# Designing a minibinder for Eubacterium thioredoxin

The target is thioredoxin from Eubacterium: MVKKIKNNDFSEVEASKIAIVNFSVTGNESCQIMEQIINETADEYAGKVDFYRANIAINQESPKKYDVENIPAVTMFINGEKIATRTGFQPKEIIEAWIESKL

The starting binder is: NNNDGDDNLSPAEEKKVERIIKFMFEFLEALKKAIEAAEAEGDDEALAALVAYFEDVLQLIEALMGKSKRLRKKYQQQYREHAAWVAKYKQ

Computed backbone of the complex, before any changes:
């Protein structure tokens, strides 16, 4: 399950052992493609990795805080700390490999 | 912290990791073509970005191979061949 972030509230992300946040906007085609990939990956890694979506139109402070300049962007947090961001289209298998490299 | 040398992937987990490794080698072949095209067009910005992405994918492959002695043994040569290929663009 991919949880929605509202009001720049990253408190659940900060409490998670491994979290992935998909930064997006509504109506952007590339964001729609990545959202589908992230939804499928979240089902696969349920119980192991926590997944979130952050629409930057309603979470305007968090892209700045985490240096997310281009969307779609997928950012991984480990123990509440941002470790890396992947920008643009990423095949599902690259996201899987990224997760597996940290498990 | 004592996960060094631990090969305790289940058969199902190892099969999933191997599927991902195979895809990533196929993806590297597509990246080679993109790198060669960027080079031919003189697009230095695209070339640099694609080379960096190629190296990133190699690092992921290496990490996944490290999860199993069988996978490391099976894919180590293919990994080294791709690493050698991209090294010519690092100068």
């Amino acid at each position: 399950m991919v949880k929605k972030i509202k009001n720049n509230d990253f408190s659940e992300v900060e409490a998670s052992k491994i979290a992935i946040v998909n930064f997006s906007v509504t109506g952007n085609e590339s964001c729609q493609i990545m959202e589908q990939i992230i939804n499928e990956t979240a089902d696969e890694y349920a119980g192991k990795v926590d997944f979130y979506r952050a629409n930057i139109a309603i979470n305007q402070e968090s892209p700045k805080k985490y240096d997310v300049e281009n969307i779609p962007a997928v950012t991984m947090f480990i123990n509440g700390e941002k470790i890396a961001t992947r920008t643009g289209f990423q095949p599902k298998e690259i996201i899987e490999a990224w997760i597996e490299s940290k498990l | 912290n004592n996960n060094d040398g631990d090969d305790n992937l289940s058969p199902a987990e190892e099969k999933k990791v191997e599927r991902i490794i195979k895809f990533m080698f196929e993806f590297l072949e597509a990246l080679k073509k993109a790198i060669e095209a960027a080079e031919a067009e003189g697009d230095d910005e695209a070339l640099a970005a694609l080379v960096a992405y190629f190296e990133d994918v190699l690092q992921l492959i290496e990490a996944l191979m490290g999860k199993s002695k069988r996978l490391r043994k099976k894919y180590q040569q293919q990994y080294r061949e791709h690493a050698a290929w991209v090294a010519k663009y690092k100068q």

All structures and binding changes here come from a computer model's assessment of predicted interfaces, and none is measured.

## Along the target's last helix

Should binder lysine 16 to methionine, with alanine 63 to leucine, be avoided? Lys16 forms salt bridges with target Glu44 and Glu100 and a hydrogen bond with Tyr45, while Ala63 touches target Ser101. Yes, predicted binding drops sharply. Leu63 still meets Ser101, but Met16 only rests against Glu100. Losing a positive charge between two acids is a plausible cause, though the leucine may contribute.

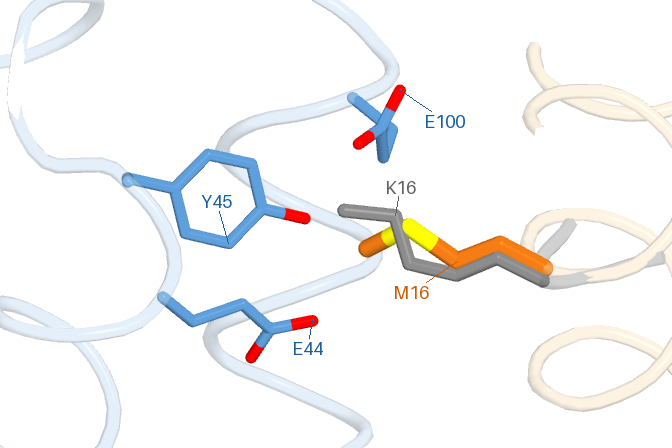
Binder lysine 16 to methionine near Glu44, Tyr45 and Glu100, with the old side chain gray, the new one orange and target residues blue. In every panel, a dashed line is a polar contact in that particular model; the text follows the consensus of the predictions, so the two can differ.

The starting design remains the template, the best binder so far, on which each mutant is built. Does a mutant with methionine 24 to glutamine and alanine 63 to serine bind less well? These residues touch target Ile94 and Ala97, and Ser101, respectively. Yes, far less well in the prediction. The model cannot place it reliably, perhaps because both replacements bring polar groups into close-fitting spots.

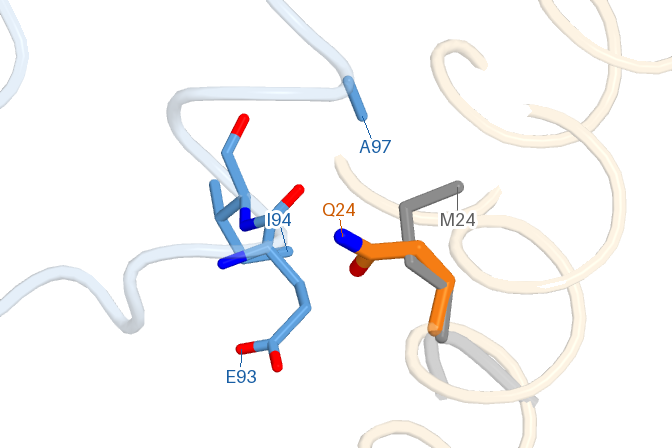
Methionine 24 to glutamine, overlaid on the template's pose, near target Glu93, Ile94 and Ala97.

Does methionine 24 to glycine, with phenylalanine 27 to tyrosine, help or hurt? Met24 lies against target Ile94 and Ala97, and Phe27 against Pro91 and Ile94. It helps predicted binding, and this mutant becomes the template. Gly24 makes no lasting contact, Tyr27 keeps both partners, and binder Phe23 now reaches Ile94. Removing bulk may let the rings settle closer, but neither replacement can be credited alone.

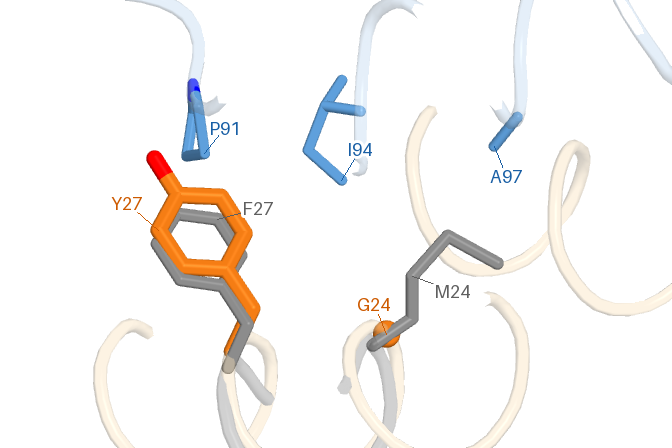
Methionine 24 to glycine and phenylalanine 27 to tyrosine, near target Pro91, Ile94 and Ala97.

## The polar rim and outlying positions

Should aspartate 56 to serine, lysine 15 to alanine and alanine 83 to asparagine be avoided? Only Asp56 engages the target, through a salt bridge to Arg86. Not necessarily; predicted binding is about the same, and the template stays. Ser56 hydrogen bonds to Arg86, suggesting that an uncharged partner can suffice.

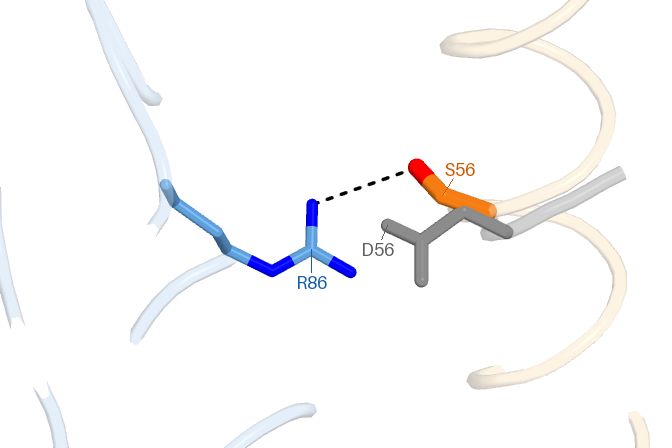
Aspartate 56 to serine beside target Arg86.

Does a mutant with asparagine 1 to serine and lysine 15 to alanine bind less well? Neither original residue has a steady target contact. No, it is predicted to bind about as well, and is not carried forward. The new residues also stay clear of the target, which probably explains the tie.

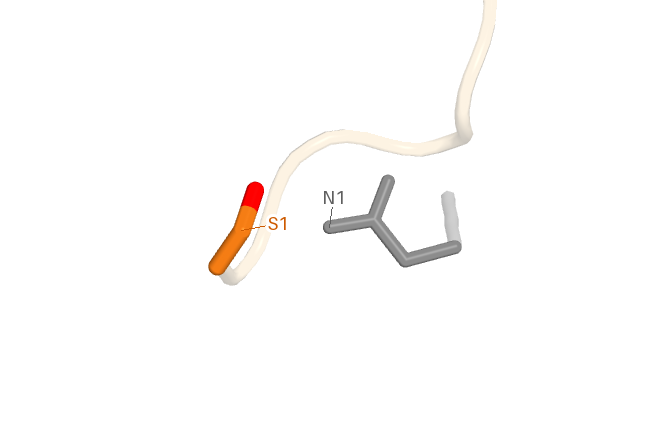
Asparagine 1 to serine, with the template overlaid on the mutant's pose and no target residue close enough to draw.

Does arginine 19 to asparagine, with tyrosine 53 to histidine, help or hurt? Arg19 forms a salt bridge with target Glu96, and Tyr53 lies against target Gln90 and hydrogen bonds to it. It hurts predicted binding badly. Asn19 loses contact and His53 only grazes Gln90, so these shorter side chains seem unable to span the gaps.

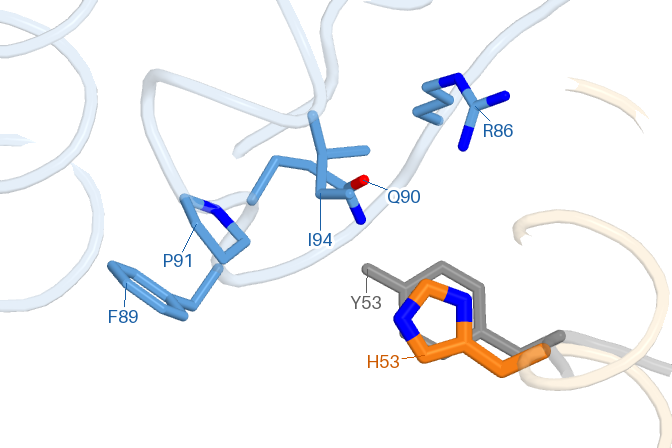
Tyrosine 53 to histidine near target Phe89, Gln90 and Pro91.

Should aspartate 56 to valine, with alanine 63 to leucine, be avoided? The old residues meet target Arg86 and Ser101, respectively. Yes, modelled binding falls steeply. Leu63 keeps its contact, while Val56 hardly reaches Arg86 and, unlike serine, has no side-chain group to hydrogen bond with it. Leu63 has now appeared in two poor mutants, so crowding there is also possible.

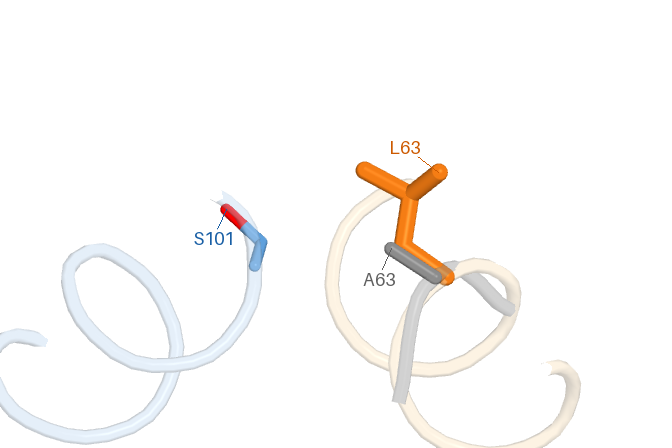
Alanine 63 to leucine beside target Ser101.

## The nonpolar center and its borders

Does a mutant with phenylalanine 23 to methionine, leucine 60 to glutamine and leucine 64 to isoleucine bind less well? On the target, Phe23 covers Pro91, Glu93 and Ile94; Leu60 touches Ala97 and Trp98; and Leu64 meets Ala97, Glu100 and Ser101. Yes, it is predicted to bind far less well, with no dependable placement. Putting an amide into this greasy patch while reshaping two other contacts probably spoils the fit.

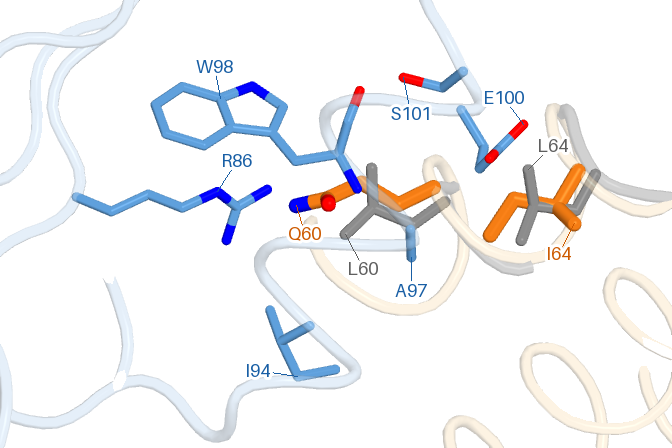
Leucine 60 to glutamine and leucine 64 to isoleucine, overlaid on the template's pose, near target Ala97, Trp98, Glu100 and Ser101.

Do lysine 15 to alanine, tyrosine 27 to phenylalanine and tyrosine 53 to arginine help or hurt? Lys15 has no steady partner, Tyr27 touches target Pro91 and Ile94, and Tyr53 contacts Gln90. They hurt predicted binding. Phe27 keeps both contacts, and Arg53 hydrogen bonds to Gln90 without nestling against it. Since Ala15 appeared in both neutral mutants, the cost probably comes from losing one or both tyrosines.

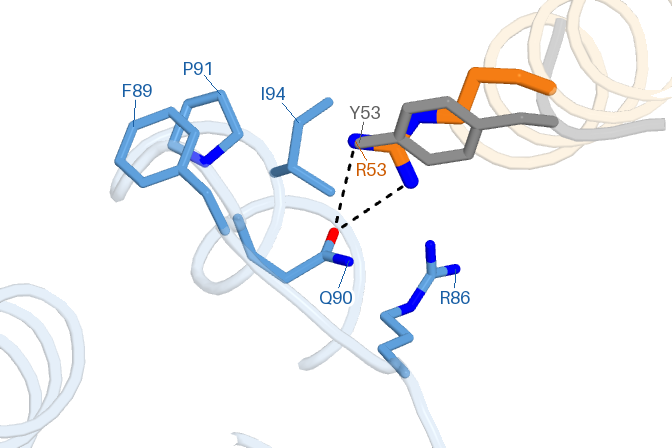
Tyrosine 53 to arginine near target Arg86, Gln90 and Pro91.

Should tyrosine 53 to aspartate, with leucine 64 to asparagine, be avoided? Tyr53 holds target Gln90, and Leu64 lies against Ala97, Glu100 and Ser101. Yes, predicted binding drops greatly and the binder's position becomes uncertain. Both replacements are short and polar, likely sacrificing reach and buried nonpolar surface.

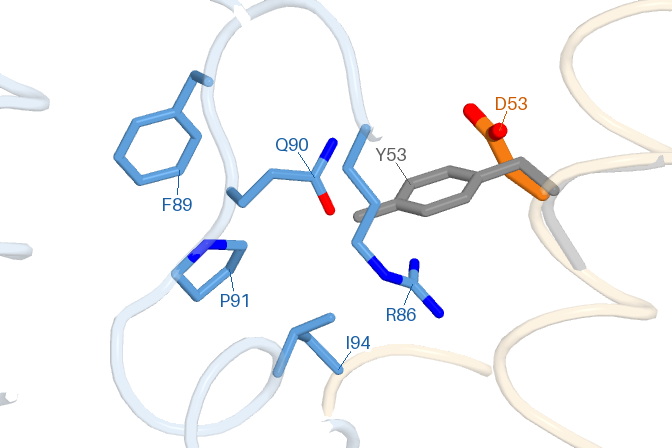
Tyrosine 53 to aspartate, overlaid on the template's pose, near target Phe89, Gln90 and Pro91.

## The acidic flank and neighboring contacts

Does a mutant with lysine 16 to tyrosine, arginine 19 to tyrosine and phenylalanine 23 to asparagine bind less well? Lys16 engages target Glu44, Tyr45 and Glu100, Arg19 pairs with Glu96, and Phe23 spans Pro91, Glu93 and Ile94. Yes, much less well by prediction, and no clear arrangement emerges. The acidic flank loses its positive partners and the nonpolar patch loses a ring, either of which could be responsible.

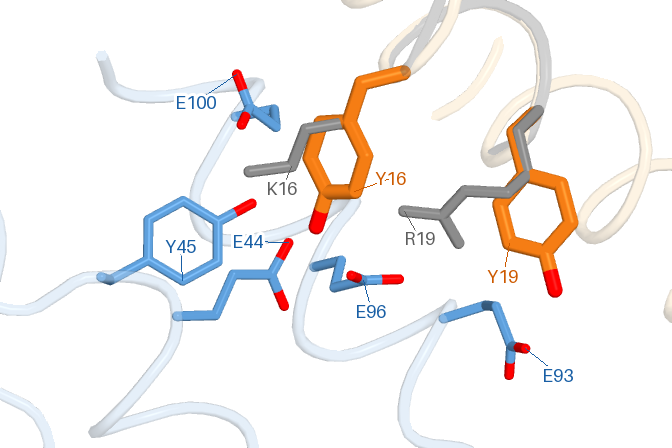
Lysine 16 and arginine 19 to tyrosine, overlaid on the template's pose, near target Glu44, Tyr45, Glu96 and Glu100.

Does leucine 64 to phenylalanine, with lysine 67 to proline, help or hurt? Leu64 meets target Ala97, Glu100 and Ser101, while Lys67 leans on Glu100 and hydrogen bonds to the backbones of Glu100 and Leu103. It hurts heavily in the model, which finds no trustworthy placement. Proline cannot donate those bonds and may distort the helix, and phenylalanine may be too bulky.

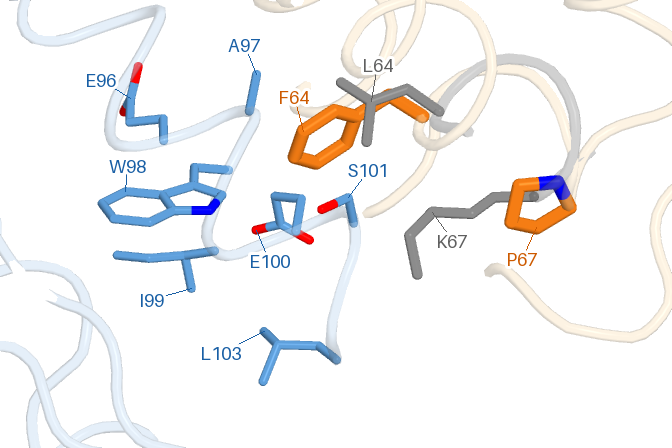
Leucine 64 to phenylalanine and lysine 67 to proline, overlaid on the template's pose, near target Ala97, Glu100, Ser101 and Leu103.

Should phenylalanine 23 to histidine, with leucine 60 to isoleucine, be avoided? Phe23 touches target Pro91, Glu93 and Ile94, and Leu60 touches Ala97 and Trp98. Yes, computed binding is far weaker. Ile60 keeps both partners and binder Ile20 gains target Glu100, but His23 retains only Glu93. The more polar ring seems a poor cover for Pro91 and Ile94, although isoleucine's branching could also matter.

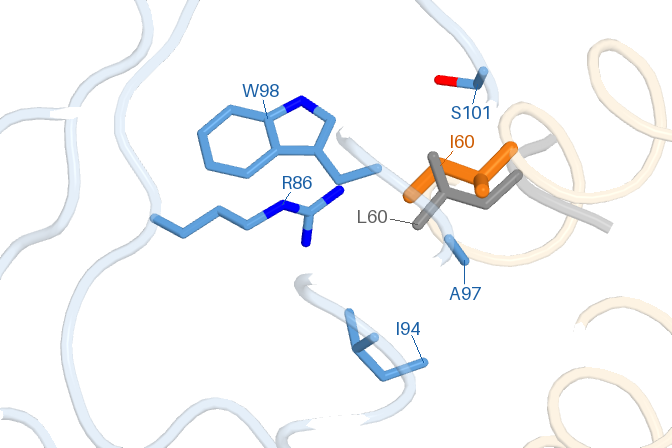
Leucine 60 to isoleucine near target Ile94, Ala97 and Trp98.

Does a mutant with lysine 16 to asparagine, isoleucine 20 to glutamate and tyrosine 53 to asparagine bind less well? Lys16 engages target Glu44, Tyr45 and Glu100, Ile20 rests on Glu96 and Ala97, and Tyr53 holds Gln90. Yes, predicted binding is much poorer, and the model cannot settle on a position. Swapping positive charge for negative beside the target's glutamates probably causes repulsion, on top of losing the tyrosine.

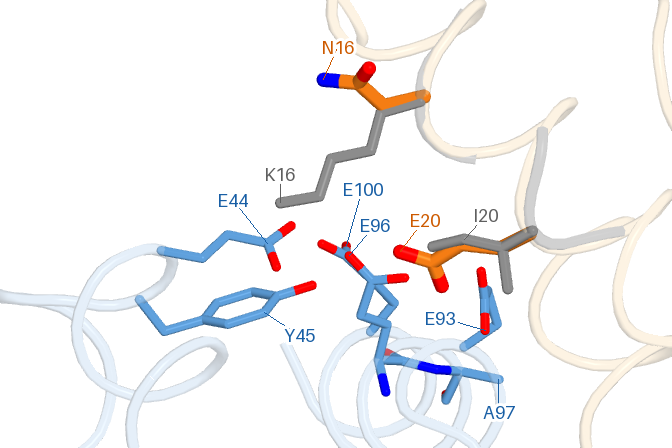
Isoleucine 20 to glutamate and lysine 16 to asparagine, overlaid on the template's pose, near target Glu44, Glu96, Ala97 and Glu100.

Do phenylalanine 23 to alanine, alanine 63 to isoleucine and lysine 67 to alanine help or hurt? Phe23 covers target Pro91, Glu93 and Ile94, Ala63 touches Ser101, and Lys67 bonds to the Glu100 and Leu103 backbones. They hurt predicted binding severely. Ile63 still meets Ser101, but Ala23 keeps only Glu93 and Ala67 loses contact. A new salt bridge from binder Arg19 to target Glu44 apparently cannot compensate.

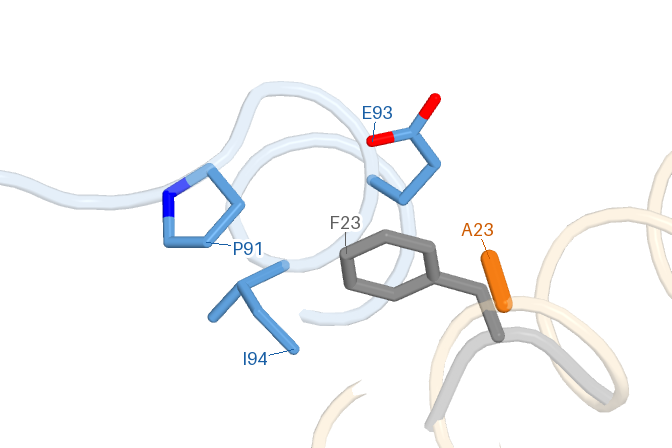
Phenylalanine 23 to alanine near target Pro91, Glu93 and Ile94.

Should isoleucine 20 to valine, with lysine 67 to arginine, be avoided? Ile20 touches target Glu96 and Ala97, and Lys67 reaches Glu100 and Leu103. Yes, expected binding drops sharply. Val20 keeps both partners, and Arg67 keeps the Glu100 backbone bond and adds a salt bridge there, but loses Leu103. These modest shifts do not clearly explain so large a fall.

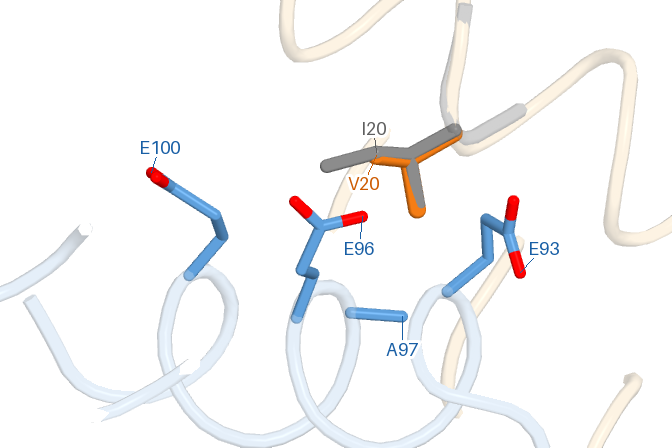
Isoleucine 20 to valine near target Glu96, Ala97 and Glu100.

## The aromatic patch and the binder's outer positions

Does a mutant with arginine 19 to histidine, phenylalanine 23 to arginine and tyrosine 27 to isoleucine bind less well? Arg19 pairs with target Glu96, both rings cover Pro91 and Ile94, and Phe23 also touches Glu93. Yes, far less well in the prediction. His19 loses contact, Arg23 holds only Glu93, now with a salt bridge, and Ile27 keeps only Ile94. Binder Leu60 gains Ile94, but Tyr53 loses its hydrogen bond to Gln90. The new charge pair seems a poor trade for these losses, including the cover over Pro91.

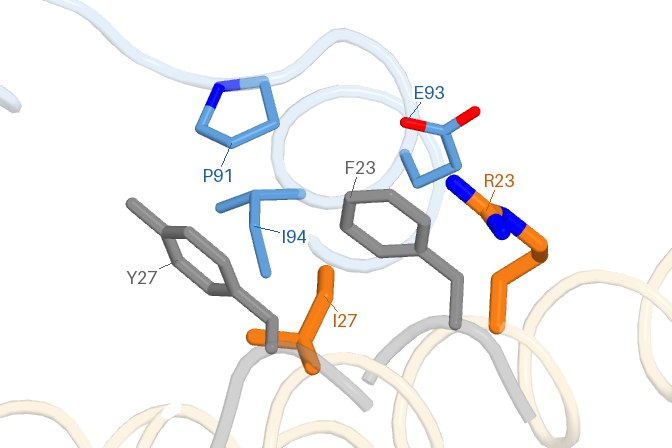
Phenylalanine 23 to arginine and tyrosine 27 to isoleucine, near target Pro91, Glu93 and Ile94.

Do binder alanine 46 to lysine, alanine 83 to proline and valine 86 to isoleucine help or hurt? None of the old residues steadily touches the target. They help predicted binding, and this mutant becomes the template. The new residues make no lasting target contact either, so contacts do not explain the gain; an effect on the binder's own fold is one possibility.

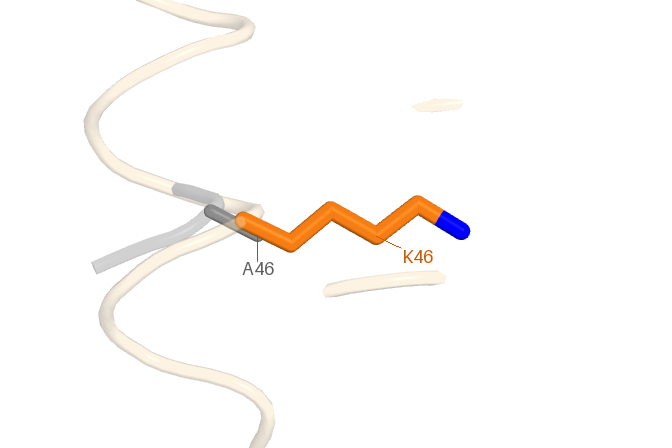
Alanine 46 to lysine, with no target residue close enough to draw.

## What this target wants

That last mutant is the best overall, carrying Gly24, Tyr27, Lys46, Pro83 and Ile86, and is predicted to bind far better than the starting design.

Its sequence is: NNNDGDDNLSPAEEKKVERIIKFGFEYLEALKKAIEAAEAEGDDEKLAALVAYFEDVLQLIEALMGKSKRLRKKYQQQYREHPAWIAKYKQ

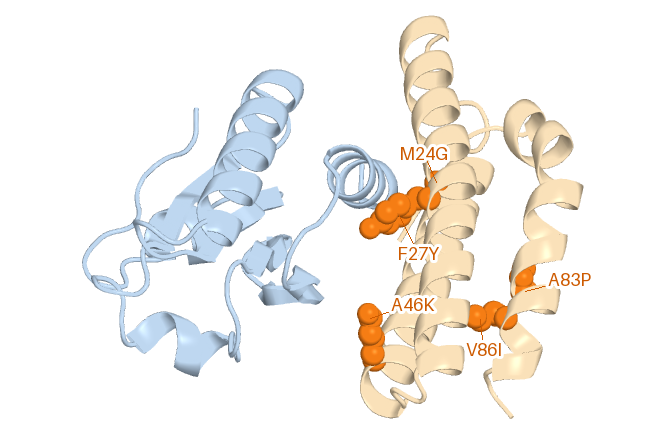
The final complex, with the target pale blue, the binder pale orange and the side chains that differ from the start as orange spheres.

The predictions favor a nonpolar center, with binder Phe23 and Tyr27 over target Pro91 and Ile94, and binder Ile20, Val57, Leu60 and Leu64 along target Ile94, Ala97 and Trp98. Glycine works at binder position 24 alongside Tyr27, and a small alanine is the safest choice at 63, facing target Ser101.

Around that center they favor binder Lys16 between target Glu44 and Glu100, Lys67 at the backbones of target Glu100 and Leu103, Tyr53 against target Gln90, and aspartate or serine at 56 for target Arg86. Mutants replacing binder Arg19 fare poorly, although its salt bridge is not a steady feature of the final complex.

The predictions argue against polar groups in the center, losing the aromatic rings, and removing positive charge or adding negative charge near the target's glutamates. Even conservative swaps at the interface can be costly. Because every mutant combines replacements, these preferences are inferences from the overall pattern.